# Nanobody replacements against a VRR-NUC domain-containing protein

The target is a VRR-NUC domain-containing protein from an unclassified Pedobacter, possibly one domain of it: MEFRDQSEVAIQSKAYVNLWNNRPDLRGRVFAINNNSQNSIKGALNKSMGVLPGVADMAFILNNGGILWIEWKTPTGSQSKQQIEWEKTITQLGHTYVIVHSEQEFLLVIDQYNA

The starting binder is a nanobody: QVQLVESGGGLVQAGGSLRLSCAASGRTNLNFVYGWFRQAPGKEREIVGAIRFLSGITYYADSVRGRVTISRDYAQNTVYLQMNSLKPEDTAVYYCAAGKYYSGGKYIPPEDYAYWGQGTQVTVSS

Predicted complex (target, then binder):
């Protein structure tokens, strides 16, 4: 069973709330993806519903019709093996994947890819 | 595919300054690390420094520490190497390289830089 770092969850949550409040134009275009198991009971249900470890934490629906895949990490955090494998898979298919370590990086990524 | 184009090289007097640019185009990614490398005649290529494009965190080799600054411009997708107090031993071909940053806190080894520019000559006269 795999759990997300609670520091990651806290940073992501704060950043998302701030984005929601300050960028009403982006509401519905940025959202979280359930990619984690929390206990054996919920883990078995999530797996049966297609929740995959290693999938990005968030999606951003772009103006050009594409999707930006966003992974959250703490300032010192690194990707798991499953996350690295998933990133490689979608990148080979032509999708874009970015890792952010802070709210500031998240907002920069949103601004750069929204242009 | 990513293209890197260096510019700003030339002849400069010892003690002078020079700014190199590296314009990136193609399928770039904000998680790239950009490295500046140099190679003097008869010597092996060596790192000068690097910058994580998104965060702006920099690294500088000891041989140039205190004399160089690496910066970036998001809008132009460009990385800069500002060199001050230039010495004749700084004479080299300077290369820009880019690689994707896959894990927090770790450097990308030189062999993992996937994209390289053609280089720009810097010559420091005494």

The site comprises the target's strand from Thr96 to Val100, helices bearing Glu87 and Glu105 through Tyr113, and loop residues including Ser78, Gln79 and His101. Numbering is sequential along each chain, without an antibody scheme, and replacements are always in the nanobody. All structures and binding effects here are predictions, and none of these binders has been made or tested.

1. What happens with glycine in place of Asn31, isoleucine in place of Leu54, tyrosine in place of Ser55 and aspartate in place of Tyr102? Asn31 hydrogen-bonds to the target's Ile99 backbone and Leu54 rests against target Glu105 and Val109, while the other two only graze the surface. The modelled interaction gets much weaker, so the starting design remains the current lead. No reliable binding position emerges, perhaps partly because glycine lacks a side chain to grip the strand.

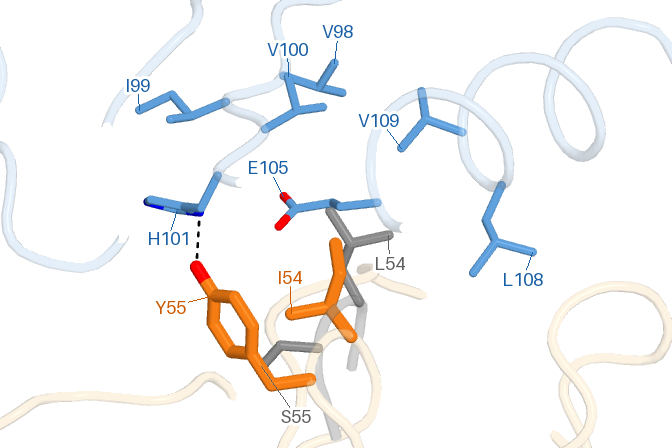
Isoleucine in place of Leu54 and tyrosine in place of Ser55 near target Glu105 and Val109, with old side chains gray, new ones orange and target residues blue. Each close-up shows one of several predicted models, with close polar atoms joined by dashes; some don't hold up in repeat predictions, and the text doesn't count them.

2. How does a variant fare with histidine in place of Lys100 and alanine in place of Ser103? In CDR3, Lys100 forms a salt bridge with target Glu87, and Ser103 lies against target Ser78. A much stronger modelled interaction makes this the current lead. His100 contacts target Thr91, while Ala103 nestles among target Ser78, Gln79 and Ile99, its backbone hydrogen-bonding to Gln79. The nanobody's Asn31 gains hydrogen bonds to Glu87 and the target's Tyr97 backbone, which its Asn29 releases. Better seating of the loops may outweigh the lost salt bridge, though neither replacement can be credited alone.

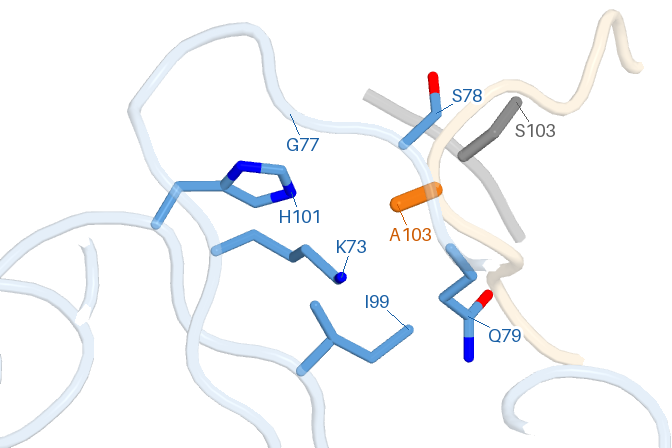
Alanine in place of Ser103, beside target Ser78, Gln79 and Ile99.

3. What follows from histidine in place of Leu30 and phenylalanine in place of Asn31? In CDR1, Leu30 sits against target Val109, Gln112 and Tyr113, and Asn31 bonds to target Glu87 and the strand backbone. The modelled interaction weakens greatly, leaving no dependable arrangement. Histidine may be too polar for leucine's patch, and phenylalanine cannot reproduce an amide's hydrogen bonds.

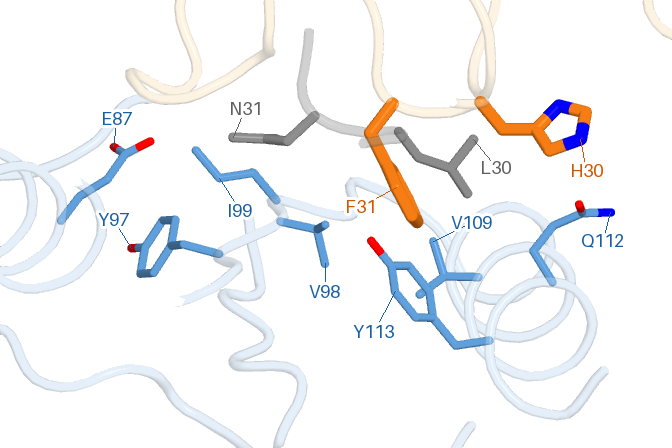
Histidine in place of Leu30 and phenylalanine in place of Asn31, near target Glu87, Tyr97 and Tyr113.

4. What about aspartate in place of Asn31 and glycine in place of Ala103? Asn31 bonds to target Glu87, Tyr97 and Ile99, while Ala103 fits against target Ser78, Gln79 and Ile99. The result is a far weaker modelled interaction, with the nanobody's placement uncertain. Aspartate keeps asparagine's shape but cannot donate side-chain hydrogen bonds and may repel Glu87; glycine could also loosen CDR3.

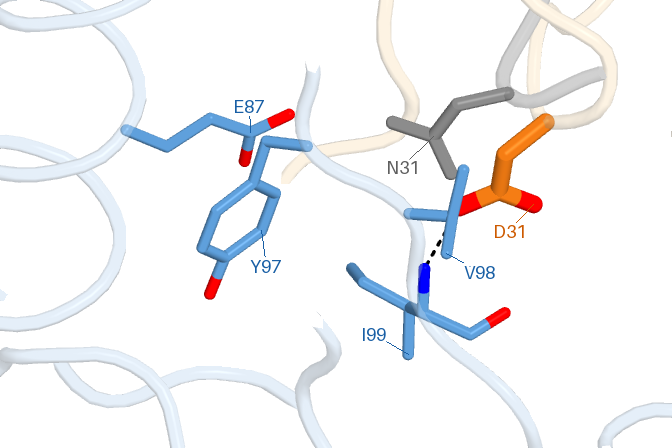
Aspartate in place of Asn31, with target Glu87, Tyr97, Val98 and Ile99.

5. What is the effect of serine in place of Arg52, together with glycine in place of Ala103? Arg52 in CDR2 forms a salt bridge with target Glu105 and bonds to the target's Ile99 backbone, and Ala103 holds the target's Gln79 loop. The modelled interaction becomes much weaker, and no convincing complex forms. Serine is probably too short to serve both of arginine's partners, although the glycine, shared with variant 4, could contribute to both losses.

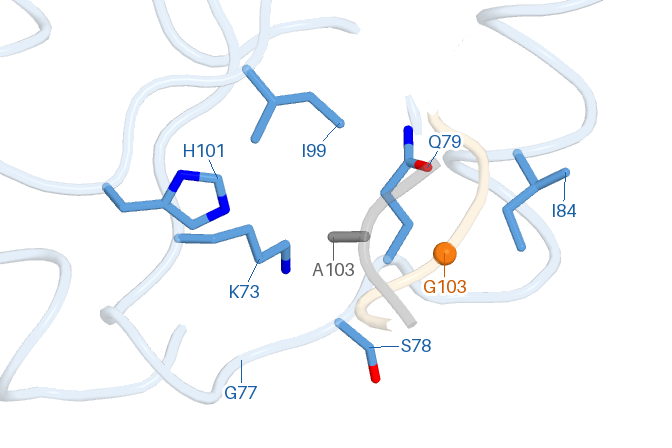
Glycine in place of Ala103, near target Ser78, Gln79 and Ile99.

6. How do isoleucine in place of Asn29 and arginine in place of Tyr101 perform? Asn29 touches target Thr96, while Tyr101 lies against target Ile99 and His101 and hydrogen-bonds to the latter. The modelled interaction gets weaker. Arg101 keeps contact with Ile99 and forms a salt bridge with target Glu87, and Ile29 merely brushes target Gln112. The nanobody shifts, and CDR1 loses its bonds to target Gly94 and Tyr113 while gaining others to Gln112. The new contacts apparently do not repay the lost ones.

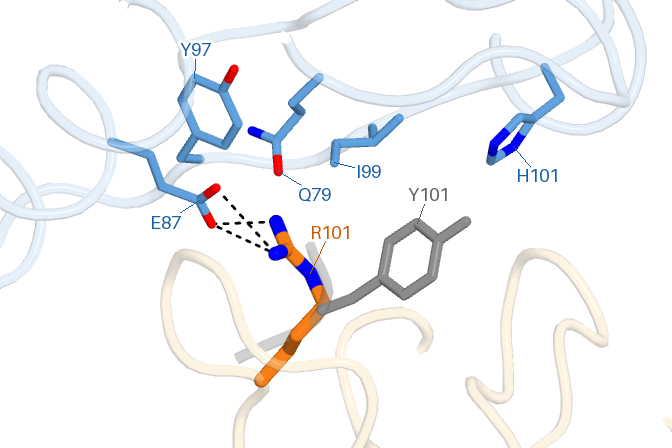
Arginine in place of Tyr101, among target Glu87, Ile99 and His101.

7. What comes of asparagine in place of Tyr101 and glutamine in place of Tyr102? In the current lead, Tyr101 covers target Ile99 and His101, and Tyr102 leans on the target helix at Ile84, Glu87 and Lys88. This pair leaves the modelled interaction far weaker, without a trustworthy geometry. Smaller amides probably cannot supply the broad packing surfaces of two aromatic rings.

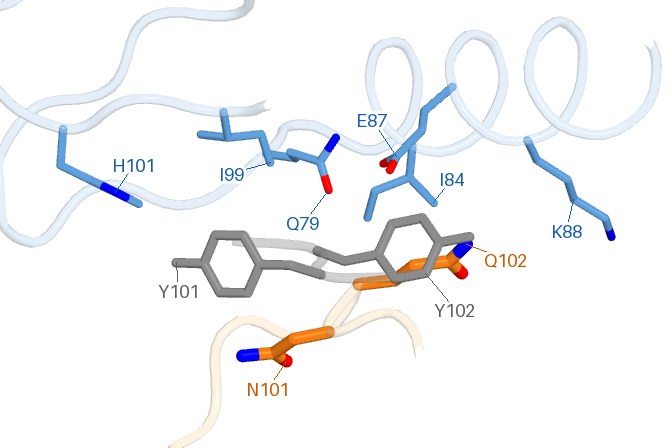
Asparagine in place of Tyr101 and glutamine in place of Tyr102, near target Ile84, Lys88 and His101.

8. What do tryptophan in place of Leu54 and leucine in place of Tyr102 do? Leu54 fits against target Glu105, Leu108 and Val109, and Tyr102 against target Ile84, Glu87 and Lys88. The modelled interaction weakens sharply, and the new contacts cannot be assigned. Both newcomers are hydrophobic, so shape may matter: tryptophan could crowd one helix while leucine covers less of the other.

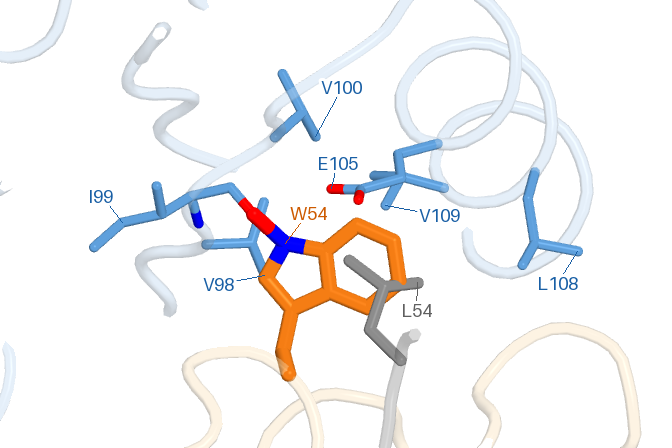
Tryptophan in place of Leu54, beside target Glu105, Leu108 and Val109.

9. What results from glutamine in place of Asn29, arginine in place of Tyr102, leucine in place of Ala103 and serine in place of Gly104? On the target, the originals respectively touch Thr96, the Glu87 helix, the Gln79 loop and, faintly, Ser78. The modelled interaction is much weaker, with no settled orientation. Leucine may overfill alanine's space, and arginine may sit poorly near target Lys88.

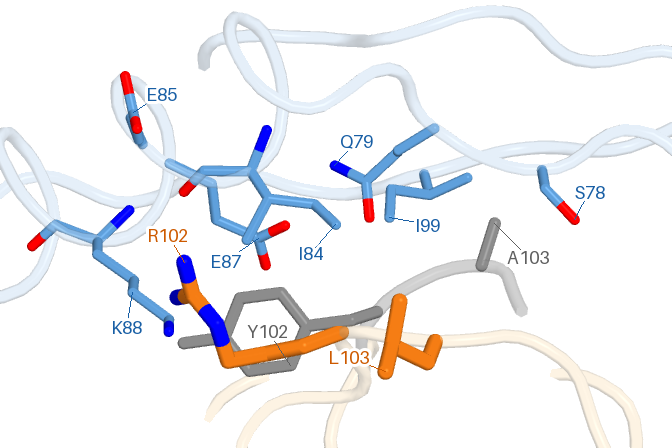
Arginine in place of Tyr102 and leucine in place of Ala103, overlaid on the earlier design's position by target Gln79, Ile84 and Lys88.

10. How does the design respond to valine in place of Leu30, serine in place of both Tyr101 and Ala103, and arginine in place of Gly104? Leu30 contacts the target's Val109 helix, Tyr101 and Ala103 share target Ile99, and Gly104 skims target Ser78. The modelled interaction gets far weaker. In a shifted complex, Val30 trades Val109 for target Val98 and Arg104 rests on Ser78, but neither serine keeps a steady contact. The nanobody's Asn31 also loses its bonds to target Glu87 and Tyr97, suggesting that CDR1 and CDR3 seat together.

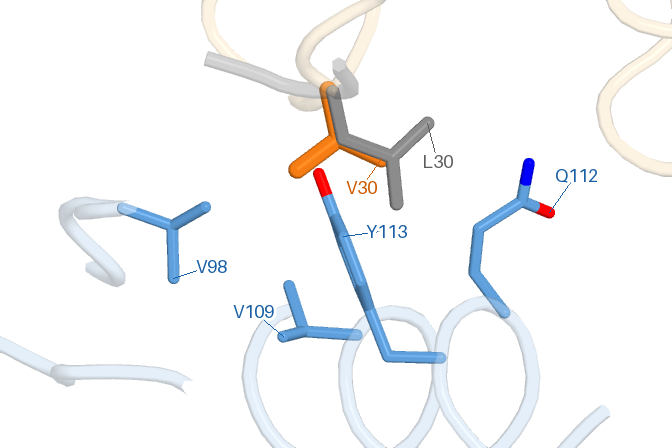
Valine in place of Leu30, with target Val98, Val109, Gln112 and Tyr113.

11. What happens when glutamine in place of Arg27 accompanies arginine in place of Tyr101? Arg27 hydrogen-bonds to the target's Gly94 backbone, and Tyr101 engages target Ile99 and His101. A much weaker modelled interaction follows, with no reliable placement. The loss exceeds that of variant 6, which also carries Arg101, hinting that Arg27 helps hold the interface.

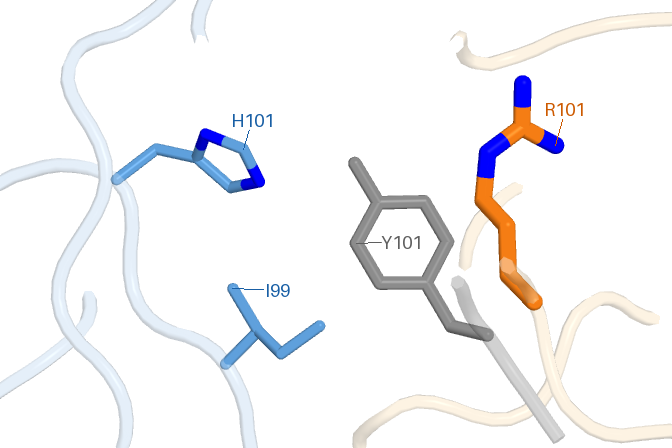
Arginine in place of Tyr101, next to target Ile99 and His101.

12. What about serine in place of Gly105 and asparagine in place of Pro109? Neither of these CDR3 residues touches the target steadily. The modelled interaction gets stronger, and both replacements pass into the current lead. The new residues make no steady contact either, and the nanobody's Ala103 loses its packing against target Gln79. The contacts do not explain the gain, though a change in the loop's preferred shape is possible.

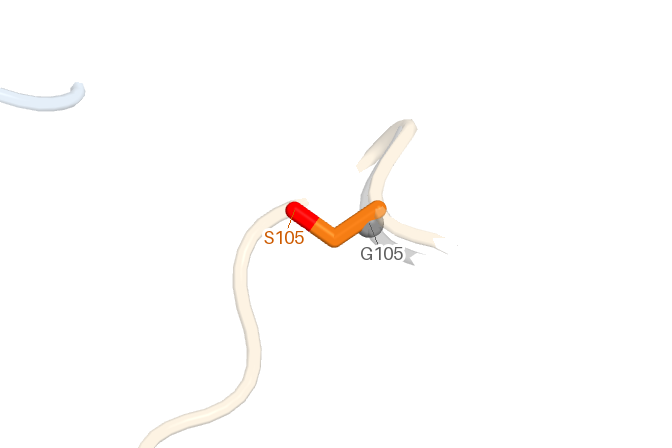
Serine in place of Gly105, with no target residue near enough to draw.

13. What follows from serine in place of Asn29, isoleucine in place of Leu30, aspartate in place of Ser55 and phenylalanine in place of Tyr101? Their respective target contacts are Thr96, the Val109 helix, Glu105 (lightly), and Ile99 with His101. The modelled interaction weakens greatly, and the complex is poorly defined. Phenylalanine lacks tyrosine's hydrogen-bonding hydroxyl, aspartate may repel Glu105, and isoleucine branches differently from leucine; any of these could contribute.

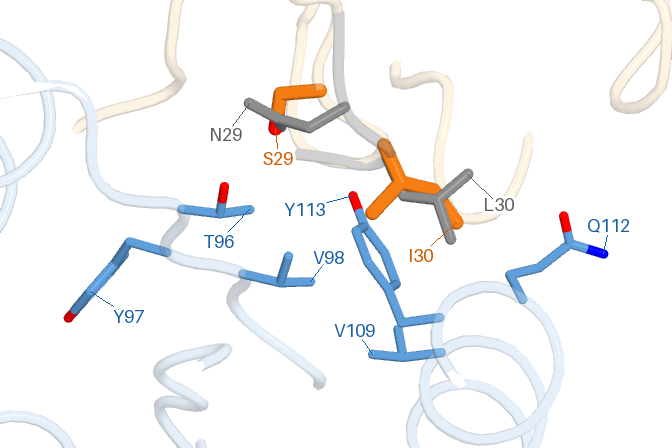
Serine in place of Asn29 and isoleucine in place of Leu30, overlaid on the earlier design's position by target Thr96, Val109 and Tyr113.

14. How do valine in place of Asn31 and leucine in place of His100 fare? Asn31 bonds to target Glu87 and the strand backbone, while His100 rests on target Thr91. They give a far weaker modelled interaction and no credible binding position. Valine's inability to make asparagine's hydrogen bonds is a plausible cause, although leucine's share is unknown.

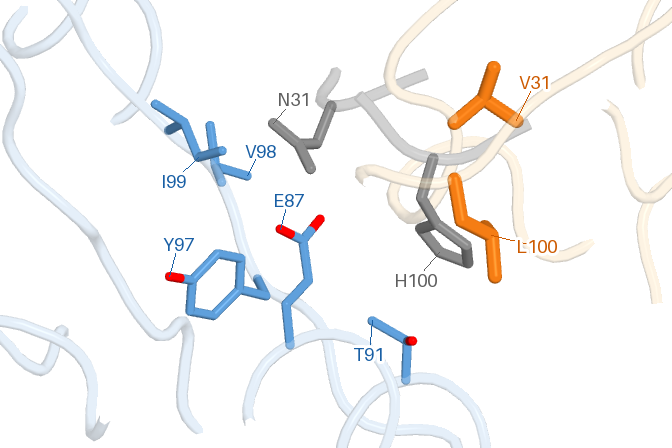
Valine in place of Asn31 and leucine in place of His100, superimposed on the earlier design's position near target Glu87, Thr91 and Tyr97.

15. What comes of serine in place of Asn29, lysine in place of Gly99, glutamate in place of Pro110 and aspartate in place of Ala114? Asn29 lies against target Thr96, and the three CDR3 residues have no lasting target contact. With a stronger modelled interaction, this variant becomes the current lead. Ser29 only brushes target Thr96, Tyr97, Val98 and Tyr113, and the charged newcomers find no steady partner on the target. Contacts offer no explanation, but the result suggests that Ser29 alone does not account for the loss in variant 13.

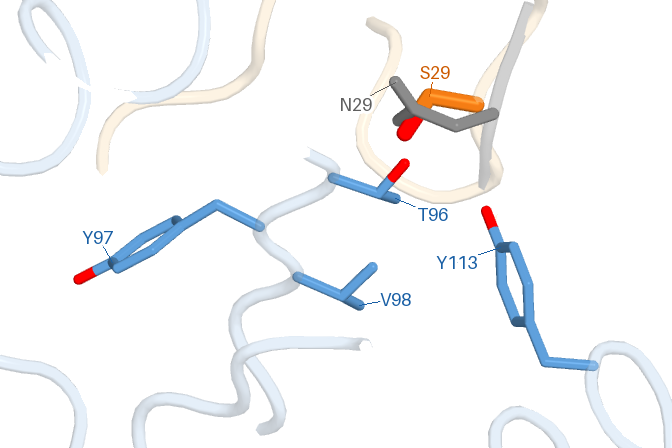
Serine in place of Asn29, near target Thr96, Tyr97, Val98 and Tyr113.

16. What is the effect of methionine in place of Ser29 and tryptophan in place of Leu54? Ser29 grazes the target strand, and Leu54 sits on target Glu105, Leu108 and Val109. The modelled interaction gets much weaker, with no clear arrangement. Tryptophan also features in variant 8, which fits crowding at the helix, though neither variant isolates it.

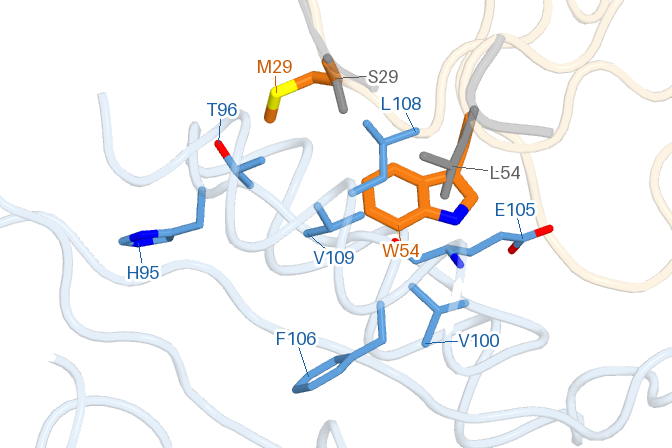
Methionine in place of Ser29 and tryptophan in place of Leu54, overlaid on the earlier design's position by target Thr96, Glu105 and Val109.

17. What results from proline in place of Ser29, serine in place of Asn31, and phenylalanine in place of both Leu54 and Tyr101? Ser29 skims the target strand, Asn31 bonds to it, Leu54 meets the target's Val109 helix, and Tyr101 bonds to target His101. The modelled interaction is far weaker, and the placement is unresolved. Lost hydrogen bonds, extra bulk at position 54 or a CDR1 constrained by proline could each play a part.

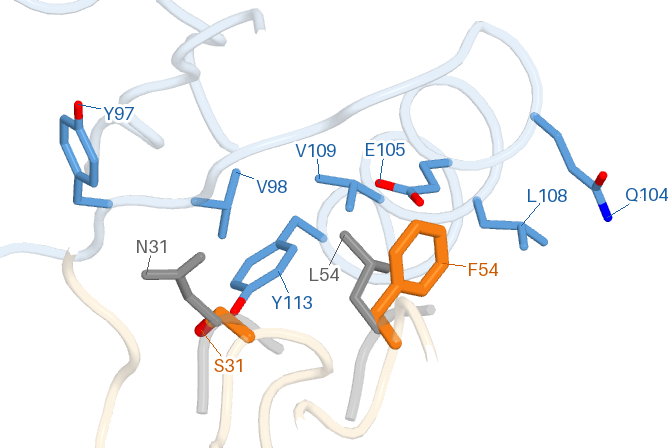
Serine in place of Asn31 and phenylalanine in place of Leu54, near target Tyr97, Glu105 and Val109.

The best design overall is variant 15, whose modelled interaction is far stronger than the starting design's and whose interface is predicted with confidence. It carries Ser29, Lys99, His100, Ala103, Ser105, Asn109, Glu110 and Asp114: QVQLVESGGGLVQAGGSLRLSCAASGRTSLNFVYGWFRQAPGKEREIVGAIRFLSGITYYADSVRGRVTISRDYAQNTVYLQMNSLKPEDTAVYYCAAKHYYAGSKYINEEDYDYWGQGTQVTVSS

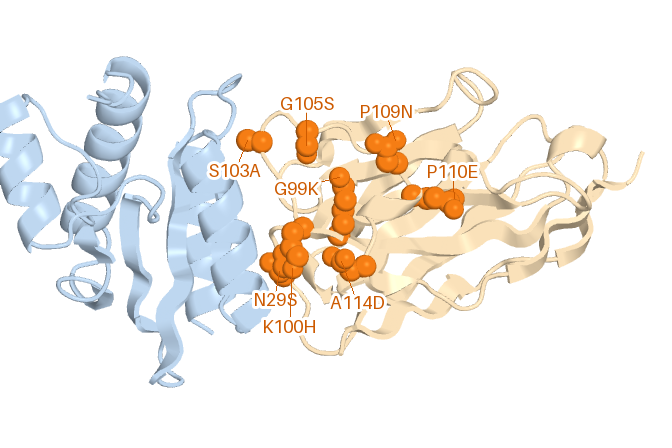
The whole final complex, with the target pale blue, the nanobody pale orange and side chains that differ from the start as orange spheres.

The predictions favor a binder that hydrogen-bonds to the target's strand backbone and packs on the surfaces around it. At the center, they favor a small neutral amide, Asn31, for target Glu87, Tyr97 and Ile99, and a long positive side chain, Arg52, for target Ile99 and Glu105. Medium-sized aliphatic Leu30 and Leu54 cover the target's Val109 helix, joined by framework Tyr74, while Arg27 reaches target Gly94. In CDR3, the favored set is His100 against target Thr91, aromatic Tyr101 and Tyr102 against target His101 and the Glu87 helix, and a small Ala103 whose backbone bonds to target Gln79.

The predictions argue against replacing Asn31 or either of those CDR3 tyrosines, putting an aromatic ring at position 54, or prizing a salt bridge to target Glu87 over overall fit. There appears to be room for change at nanobody position 29 and at CDR3 positions without steady target contact. Because every variant combines replacements, each single-position preference remains an inference.